Design review of a nanobody against a DUF1090 domain-containing protein

The starting design was a nanobody (VHH) that sat with its CDR1 and CDR3 loops against a helical surface of a DUF1090 domain-containing protein from Alteromonadales. All structures and binding effects described here were computed, and none was measured.

Target sequence: MKVDYKLGLFILVCVSSNAFASASDCRDLKACERKFCEINYQLSIAKSNNNEFKVDGLTKALKYAKENCSIQGLRDDLLDKIDDKMADIEGYRQDLNEAESDNETDKIEKYQRKIKEKEEDISELEIELAELQ

Starting nanobody: EVQLVESGGGLVQPGGSLRLSCAASGFGLRIAWNSWVRQAPGKGLEWIGVIFADGSTDYNPSLKSLVTISRDNSKNTLYLQMNSLRAEDTATYYCARNPMAYKPWDVGGILIWGQGTTVTVSS

Predicted complex (target, then binder):
């Protein structure tokens, strides 16, 4: 019997009665386990609000996720999101080119800002992709 | 982490050809704009050209007939082919990742650079 665990674990486990279902607890998990944790967190919120339709939907979503989640599937989803952001950038670049040829300064600044926002979104997705190791 | 690593520099005779490589890691070249930029000893940065995410290219008009940019997405590697090299082409050659909100030749906005590879054109 470990003295450290006996002193802290028995008292803290009973006192902590802590759930591992907070949003911050999910952040420490990786890949599919993080996804399951996040669905369970939303499920706990739906239960506390007595929202039976959300509870049913989230229960089905969790079952589907547990049957279908893979690290490669999560990577593919992130790559699809990145591709969508790139398509948005290309659309905004066309708008930017038109604004430049019309000398519309406010539109030029608007579309430059939209492109920068999408680049930042991509950077965040690339970090998530790297964390799937 | 995002990295760009150039290679293939060295000594070449006038009139010769050289192909530089740039290996990218931490991002896919298919989702980026990438430029080649050079700096001759004691000179400022000179933009050579860009390859866009869709694979199309654009070049510094003064260098267009001498250079070709290409990439291999399966190797995540960018290339610069240089032909008919002259002494004034002696420089350190960099690959870089361009921000997409600015003109590709605006090297002042580039934050992601390789370490460079040196090309010396000499008899």
């Amino acid at each position: 019997m470990k003295v450290d665990y006996k002193l802290g674990l028995f008292i803290l486990v009973c006192v902590s009665s802590n759930a591992f279902a907070s949003a911050s607890d999910c952040r420490d998990l990786k890949a599919c386990e993080r996804k399951f944790c996040e669905i369970n967190y939303q499920l706990s919120i739906a239960k506390s609000n007595n929202n039976e339709f959300k509870v049913d939907g989230l229960t089905k979503a969790l079952k589907y996720a547990k049957e279908n989640c893979s690290i490669q599937g999560l990577r593919d989803d992130l790559l699809d999101k990145i591709d969508d952001k790139m398509a948005d950038i290309e659309g905004y670049r066309q708008d930017l080119n038109e604004a430049e040829s019309d000398n519309e300064t406010d539109k030029i600044e608007k579309y430059q800002r939209k492109i920068k926002e999408k680049e930042e979104d991509i950077s965040e997705l690339e970090i998530e992709l790297a964390e799937l190791q | 982490e995002v990295q760009l690593v150039e290679s293939g520099g060295g000594l070449v005779q006038p009139g010769g050809s050289l192909r530089l490589s740039c290996a990218a890691s931490g991002f896919g070249l298919r989702i980026a704009w990438n430029s080649w930029v050079r700096q001759a000893p004691g000179k400022g940065l000179e933009w050579i050209g860009v390859i866009f995410a869709d694979g199309s290219t654009d070049y510094n008009p003064s260098l267009k007939s001498l250079v070709t940019i290409s990439r291999d997405n399966s190797k995540n590697t960018l290339y610069l082919q240089m032909n008919s090299l002259r002494a004034e082409d002696t420089a350190t050659y960099y690959c870089a990742r361009n921000p997409m909100a600015y003109k590709p030749w605006d090297v002042g906005g580039i934050l992601i650079w390789g370490q460079g590879t040196t090309v010396t054109v000499s008899s």

Residues are numbered sequentially along each chain, not by an antibody scheme. In CDR1, Arg30 formed a salt bridge with target Asp83, Ile31 lay against target Ile82, Met86 and Glu126, and Trp33 rested on target Arg93. In CDR3, Met100 nestled against target Met86, Ile89 and Glu119, with a backbone hydrogen bond to that glutamate, and Ala101 met target Gln112 and Ile115. On either side, binder Arg97 and Lys103 paired with target Glu126 and Glu100, respectively. This design served as the first lead.

Step 1 evaluated F27W with R30L, and the result was predicted to be a looser binder than the current lead. Binder Phe27 had only grazed target Glu126, while Arg30 had supplied a charge for target Asp83 that leucine cannot offer. The variant could not be placed reliably, and the effects of the two substitutions could not be separated.

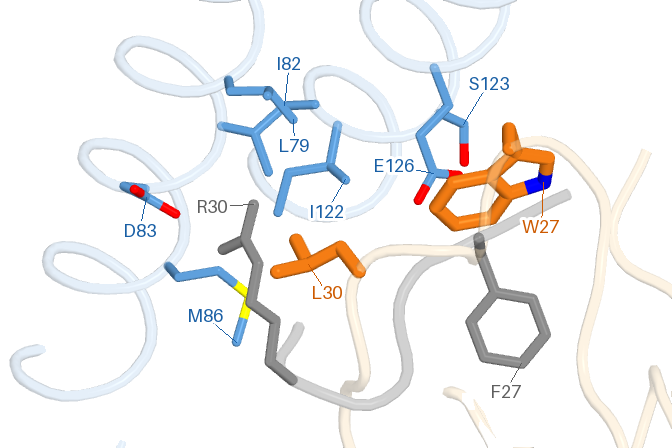
F27W and R30L are laid onto the earlier pose, with old side chains in gray, new ones in orange and target residues, including Asp83 and Glu126, in blue. These views use one predicted model apiece and draw its polar contacts as dashes; the text counts only contacts that most of the models share.

The takeaway for M100L in step 2 was that predicted binding deteriorated. Methionine had fitted against target Met86, Ile89 and Glu119, whereas leucine gave no dependable pose. Both are hydrophobic and similar in size, which suggested that the flexible, unbranched shape of methionine mattered.

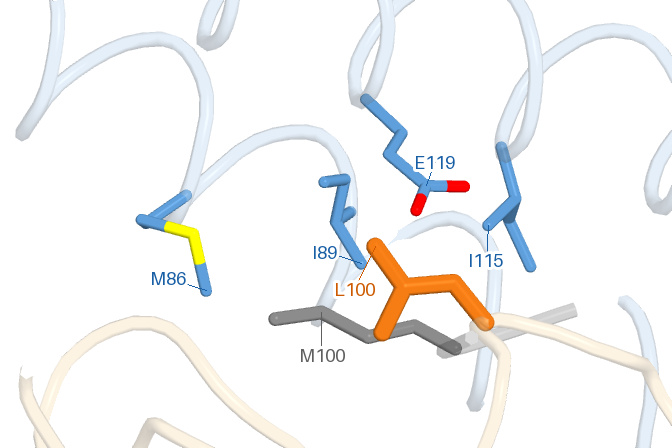
M100L is shown with target Met86, Ile89, Ile115 and Glu119.

Once M100W was made in step 3, the binder was expected to grip the target more loosely than the current lead did. Its placement became uncertain. A rigid indole ring was probably a poor match for the space methionine had occupied beside target Met86 and Ile89.

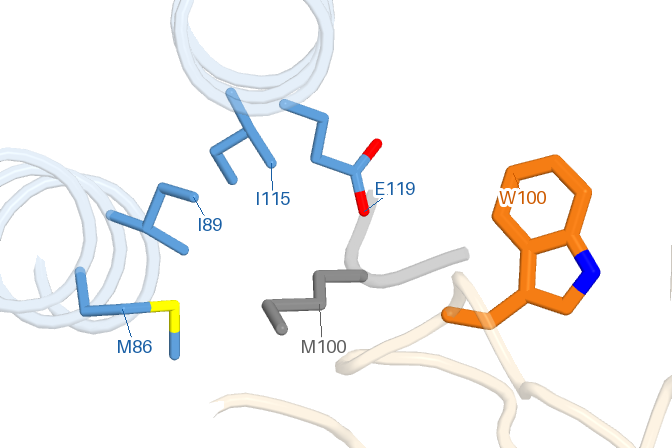
M100W is overlaid on the earlier pose beside target Met86, Ile89, Ile115 and Glu119.

In step 4, modelled binding with R30S and W33D held about level. The pose, however, was different. In place of the old contacts with target Asp83 and Arg93, binder Ser30 made a hydrogen bond to target Asp121 and a backbone hydrogen bond to target Lys85, while binder Asp33 formed a salt bridge with target Lys81. The tie therefore said little about tolerance in the original pose, and the pair was not kept.

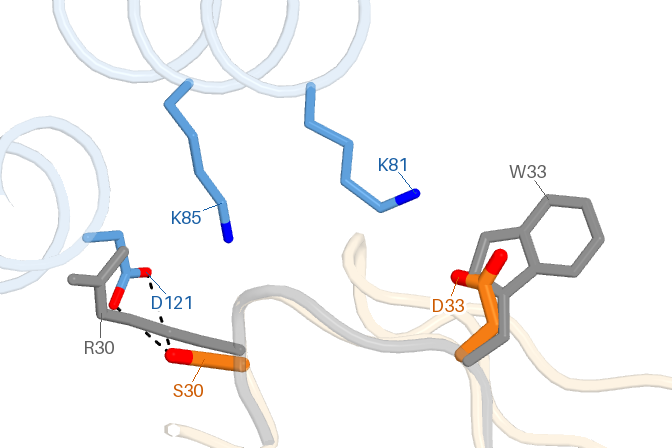
R30S and W33D are shown with target Lys81, Lys85 and Asp121, with the old binder laid onto the new pose.

The A101V variant of step 5 performed worse than the current lead in the predictions. Alanine's methyl group had sat against target Gln112 and Ile115, and with valine no clear arrangement emerged. The fit there may have been too close for a branched side chain.

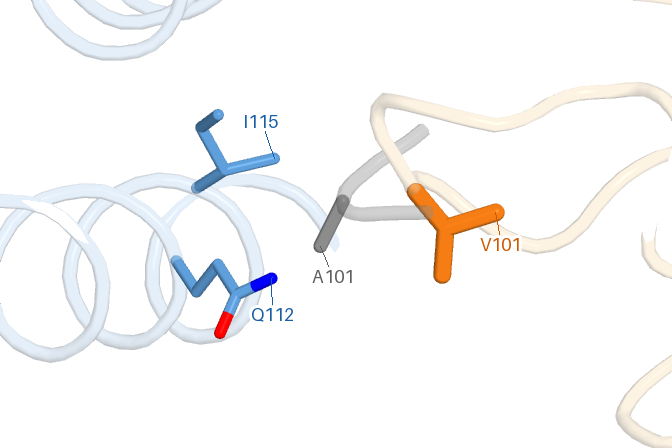
A101V is overlaid on the earlier pose next to target Gln112 and Ile115.

Step 6 tested R30G with K103V, which gave a looser predicted binder than the current lead. The substitutions removed the positive partners of target Asp83 and Glu100, and the pose was left unresolved. Lost charge pairing was a plausible cause, although neither substitution could be blamed individually.

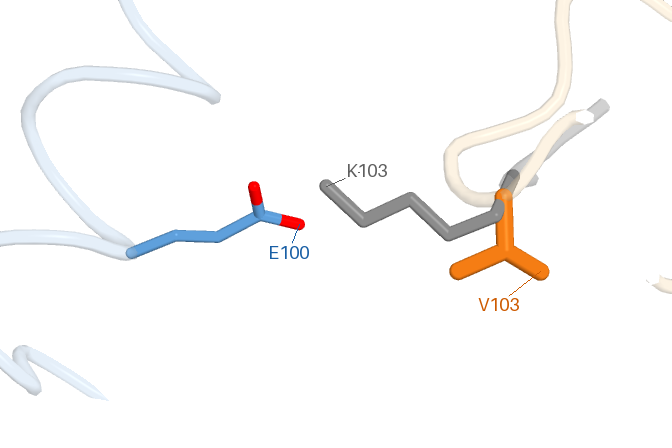
K103V is overlaid on the earlier pose near target Glu100.

For I31F with R97Y in step 7, the upshot was that computed binding deteriorated. Binder Ile31 had touched target Ile82, Met86 and Glu126, and Arg97 had paired with that same glutamate. The aromatic replacements added ring bulk and removed a charge, either of which might explain why no trustworthy pose was found.

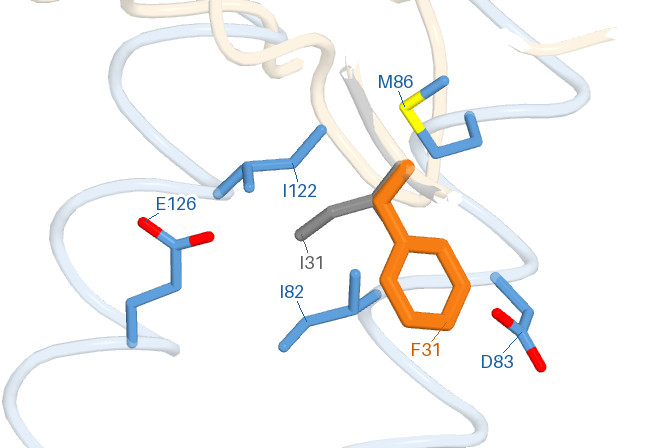
I31F is overlaid on the earlier pose among target Ile82, Met86, Ile122 and Glu126.

With F27T in place at step 8, the binder was predicted to hold the target more loosely than the current lead did, and its position was ill defined. Binder Phe27 had merely brushed target Glu126, so the contacts did not explain the loss.

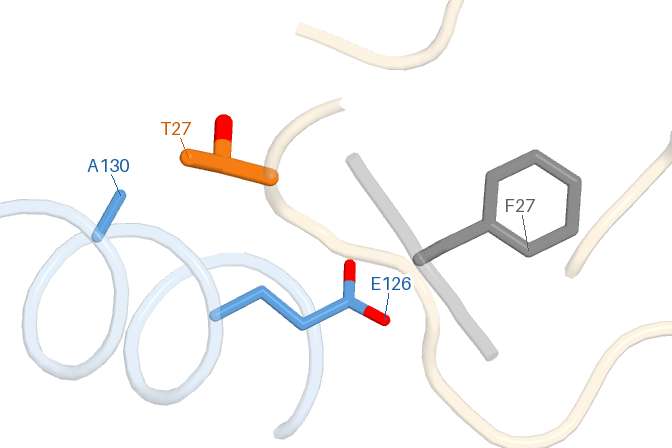
F27T is overlaid on the earlier pose near target Glu126 and Ala130.

Predicted binding with F27Y and R97H worsened in step 9. Both original residues had been near target Glu126, the phenylalanine marginally and the arginine in a salt bridge. Histidine is shorter and mostly neutral, so it would be unlikely to keep that bridge, but with paired substitutions and no firm pose the cause stayed open.

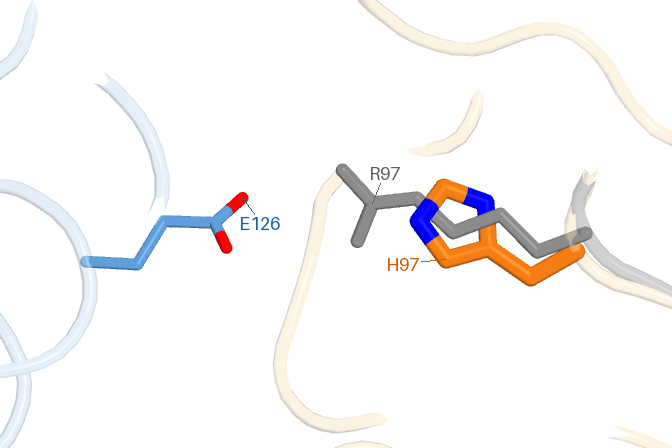
R97H is overlaid on the earlier pose beside target Glu126.

In step 10, the R30N variant was computed to perform worse than the current lead, and it yielded no reliable placement. Asparagine has neither the reach nor the charge that arginine had brought to target Asp83. Because this substitution came alone, it was more direct evidence that the salt bridge supported the starting pose.

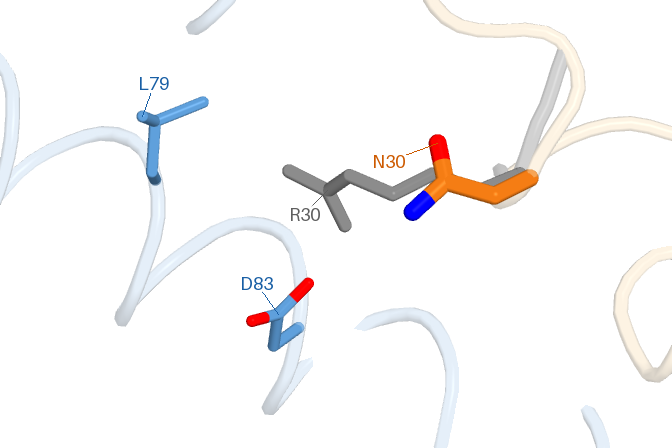
R30N is overlaid on the earlier pose near target Leu79 and Asp83.

Step 11 examined Y102D, and the resulting binder was modelled as looser than the current lead. Tyrosine had made only glancing contact with target Gln112, too little to account for the result or the uncertain pose. An added negative charge may have been unwelcome near this acid-rich surface.

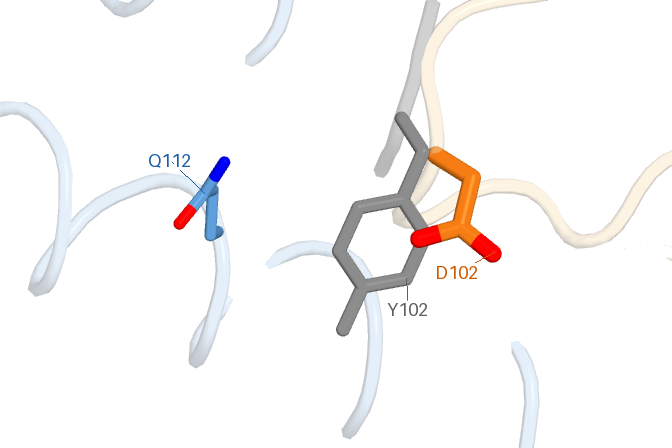
Y102D is overlaid on the earlier pose beside target Gln112.

The takeaway for M100F with Y102N in step 12 was a decline in predicted binding. Methionine's fit against target Met86, Ile89 and Glu119 and tyrosine's light touch on target Gln112 gave way to an undetermined pose. This agreed with the earlier substitutions at both positions without showing which mattered more.

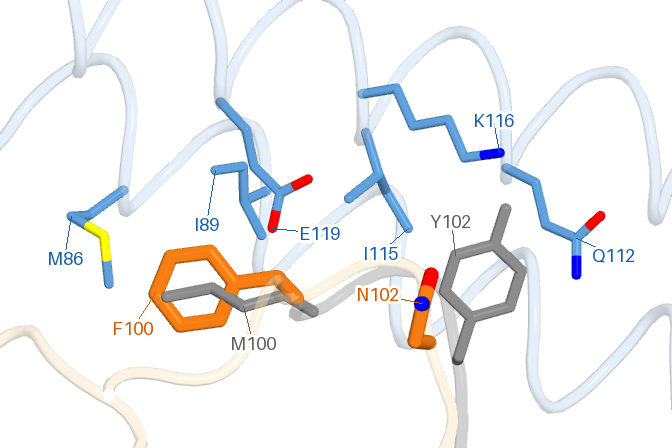
M100F and Y102N are shown with target Met86, Ile89, Gln112 and Glu119.

Once A101N was made in step 13, the expected grip was looser than that of the current lead, which was still the starting design. No convincing pose replaced alanine's fit against target Gln112 and Ile115. A polar and a hydrophobic replacement had now both fared worse, pointing to size as the likely constraint.

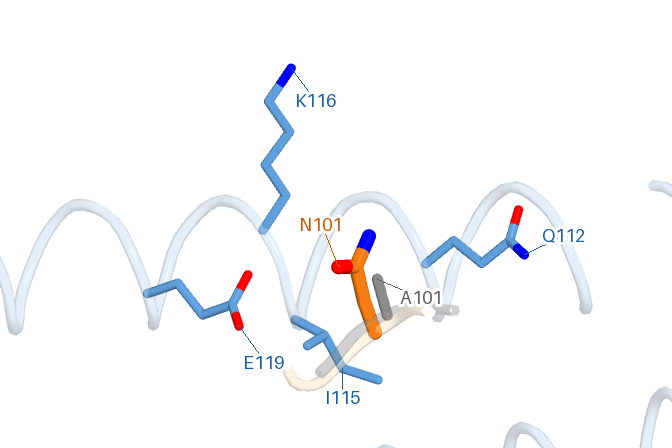
A101N is overlaid on the earlier pose among target Gln112, Ile115, Lys116 and Glu119.

In step 14, predicted binding with G28L improved. Glycine had made no consistent contact, whereas leucine just reached target Leu79. So faint a hydrophobic contact was hardly a full explanation, and replacing a flexible glycine may also have steadied CDR1. The variant became the current lead.

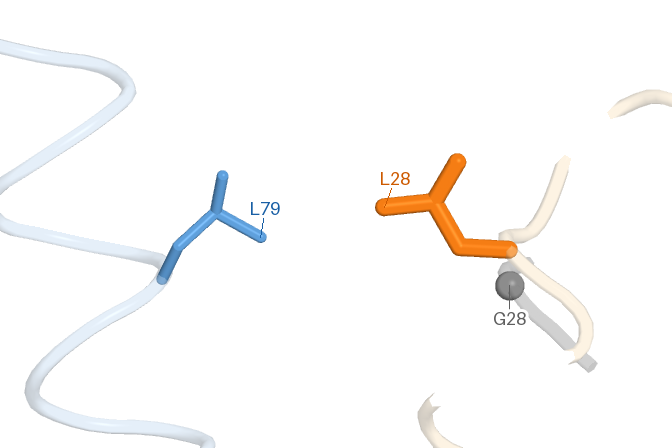
G28L is shown with target Leu79.

The P99S variant of step 15 performed far better than the current lead in the predictions. Proline had scarcely met target Glu119, while serine hydrogen-bonded to it. Serine has a hydroxyl and a backbone NH to offer a carboxylate, and proline has neither. The pose also shifted: binder Phe27, Leu28 and Tyr102 settled against target Glu126, Leu129 and Gln112, respectively, and binder Ile31 lost touch with target Glu126. The gain probably reflected both the new bond and this reseating. P99S was carried forward with G28L.

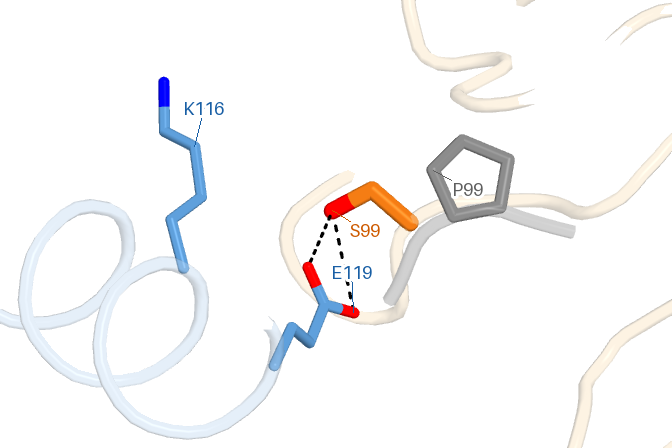
P99S is shown with target Lys116 and Glu119.

Step 16 evaluated R97E, which produced a looser predicted binder than the current lead. The salt bridge with target Glu126 disappeared, the new glutamate found no lasting partner, and binder Phe27 also came away from Glu126. Repulsion between the two carboxylates was a reasonable inference, and arginine was retained.

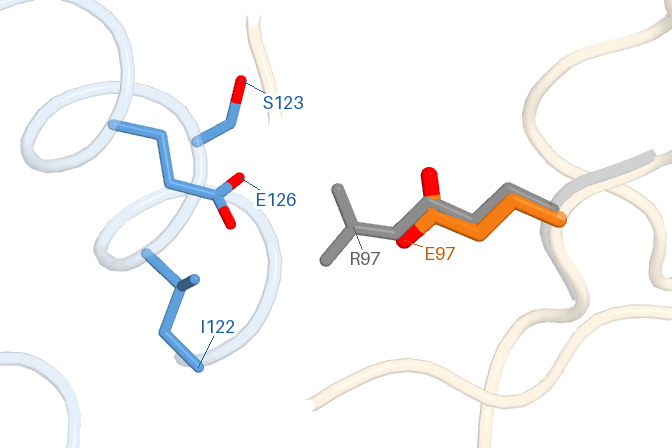
R97E is shown with target Ile122, Ser123 and Glu126.

For L28I in step 17, the upshot was that computed binding held steady. Isoleucine kept leucine's backbone hydrogen bond to target Glu126 and its contact with target Leu129, and it also leaned on Glu126. Either aliphatic shape seemed to serve, and the current lead kept leucine.

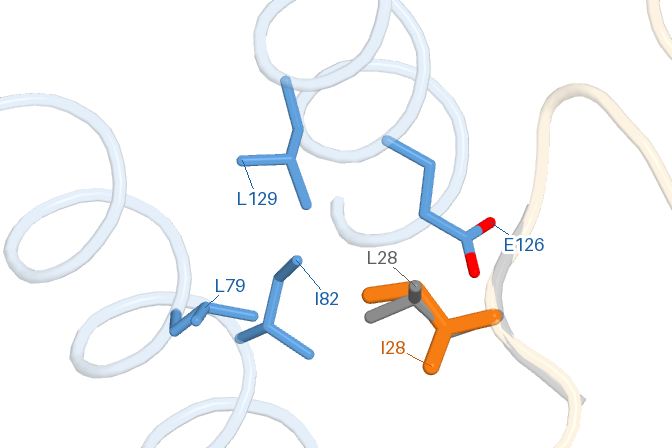
L28I is shown with target Leu79, Ile82, Glu126 and Leu129.

Modelled binding with I31S and L111T improved in step 18. Binder Ser31 kept isoleucine's contact with target Met86 but not with Ile82, and binder Thr111 made no regular contact where leucine had skimmed target Glu119. Target Glu126 also lost its contact with binder Phe27 and its salt bridge with binder Arg97. These losses did not explain the gain, and neither substitution could be credited alone. Both were kept.

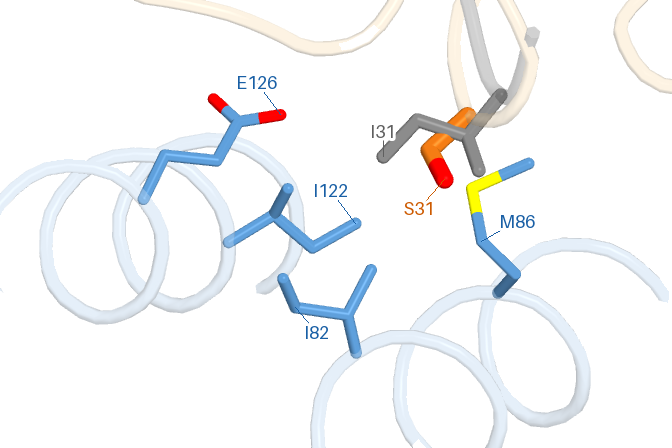
I31S is shown with target Ile82, Met86, Ile122 and Glu126.

The best design overall combined G28L, I31S, P99S and L111T. It was predicted to bind far better than the start, with a confidently modelled interface.

Final nanobody: EVQLVESGGGLVQPGGSLRLSCAASGFLLRSAWNSWVRQAPGKGLEWIGVIFADGSTDYNPSLKSLVTISRDNSKNTLYLQMNSLRAEDTATYYCARNSMAYKPWDVGGITIWGQGTTVTVSS

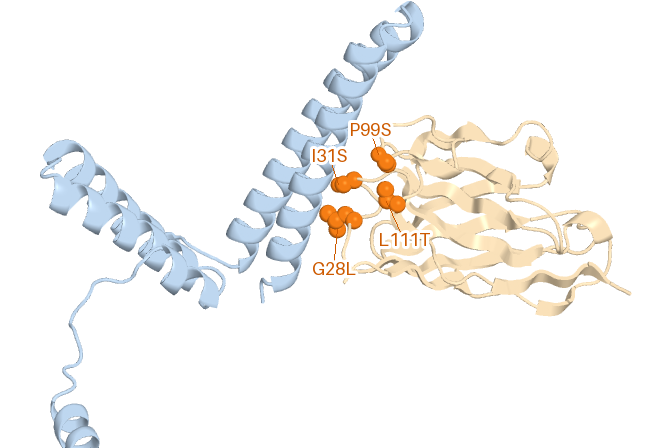
The whole final complex is shown with the target in pale blue, the binder in pale orange and the side chains that differ from the start as orange spheres.

The predictions favored an interface built around CDR3. It had serine at binder position 99 to hydrogen-bond with target Glu119, flexible methionine at 100 against target Met86, Ile89 and Glu119, and small alanine at 101 against target Gln112, Ile115 and Lys116. Binder Tyr102 lay on target Gln112 and hydrogen-bonded to target Lys116. In CDR1, the predictions favored leucine or isoleucine at 28 against target Leu129 and arginine at 30 opposite target Asp83. Binder Trp33 on target Arg93, Lys103 opposite target Glu100 and Ser31 on target Met86 completed the interface, although none of these positions was tested alone.

The predictions disfavored branched or aromatic replacements at binder position 100, larger side chains at 101, threonine at 27, and acidic residues at 97 or 102. Since the best design lacked the Arg97 salt bridge, avoiding a negative charge there may have mattered more than keeping the pair.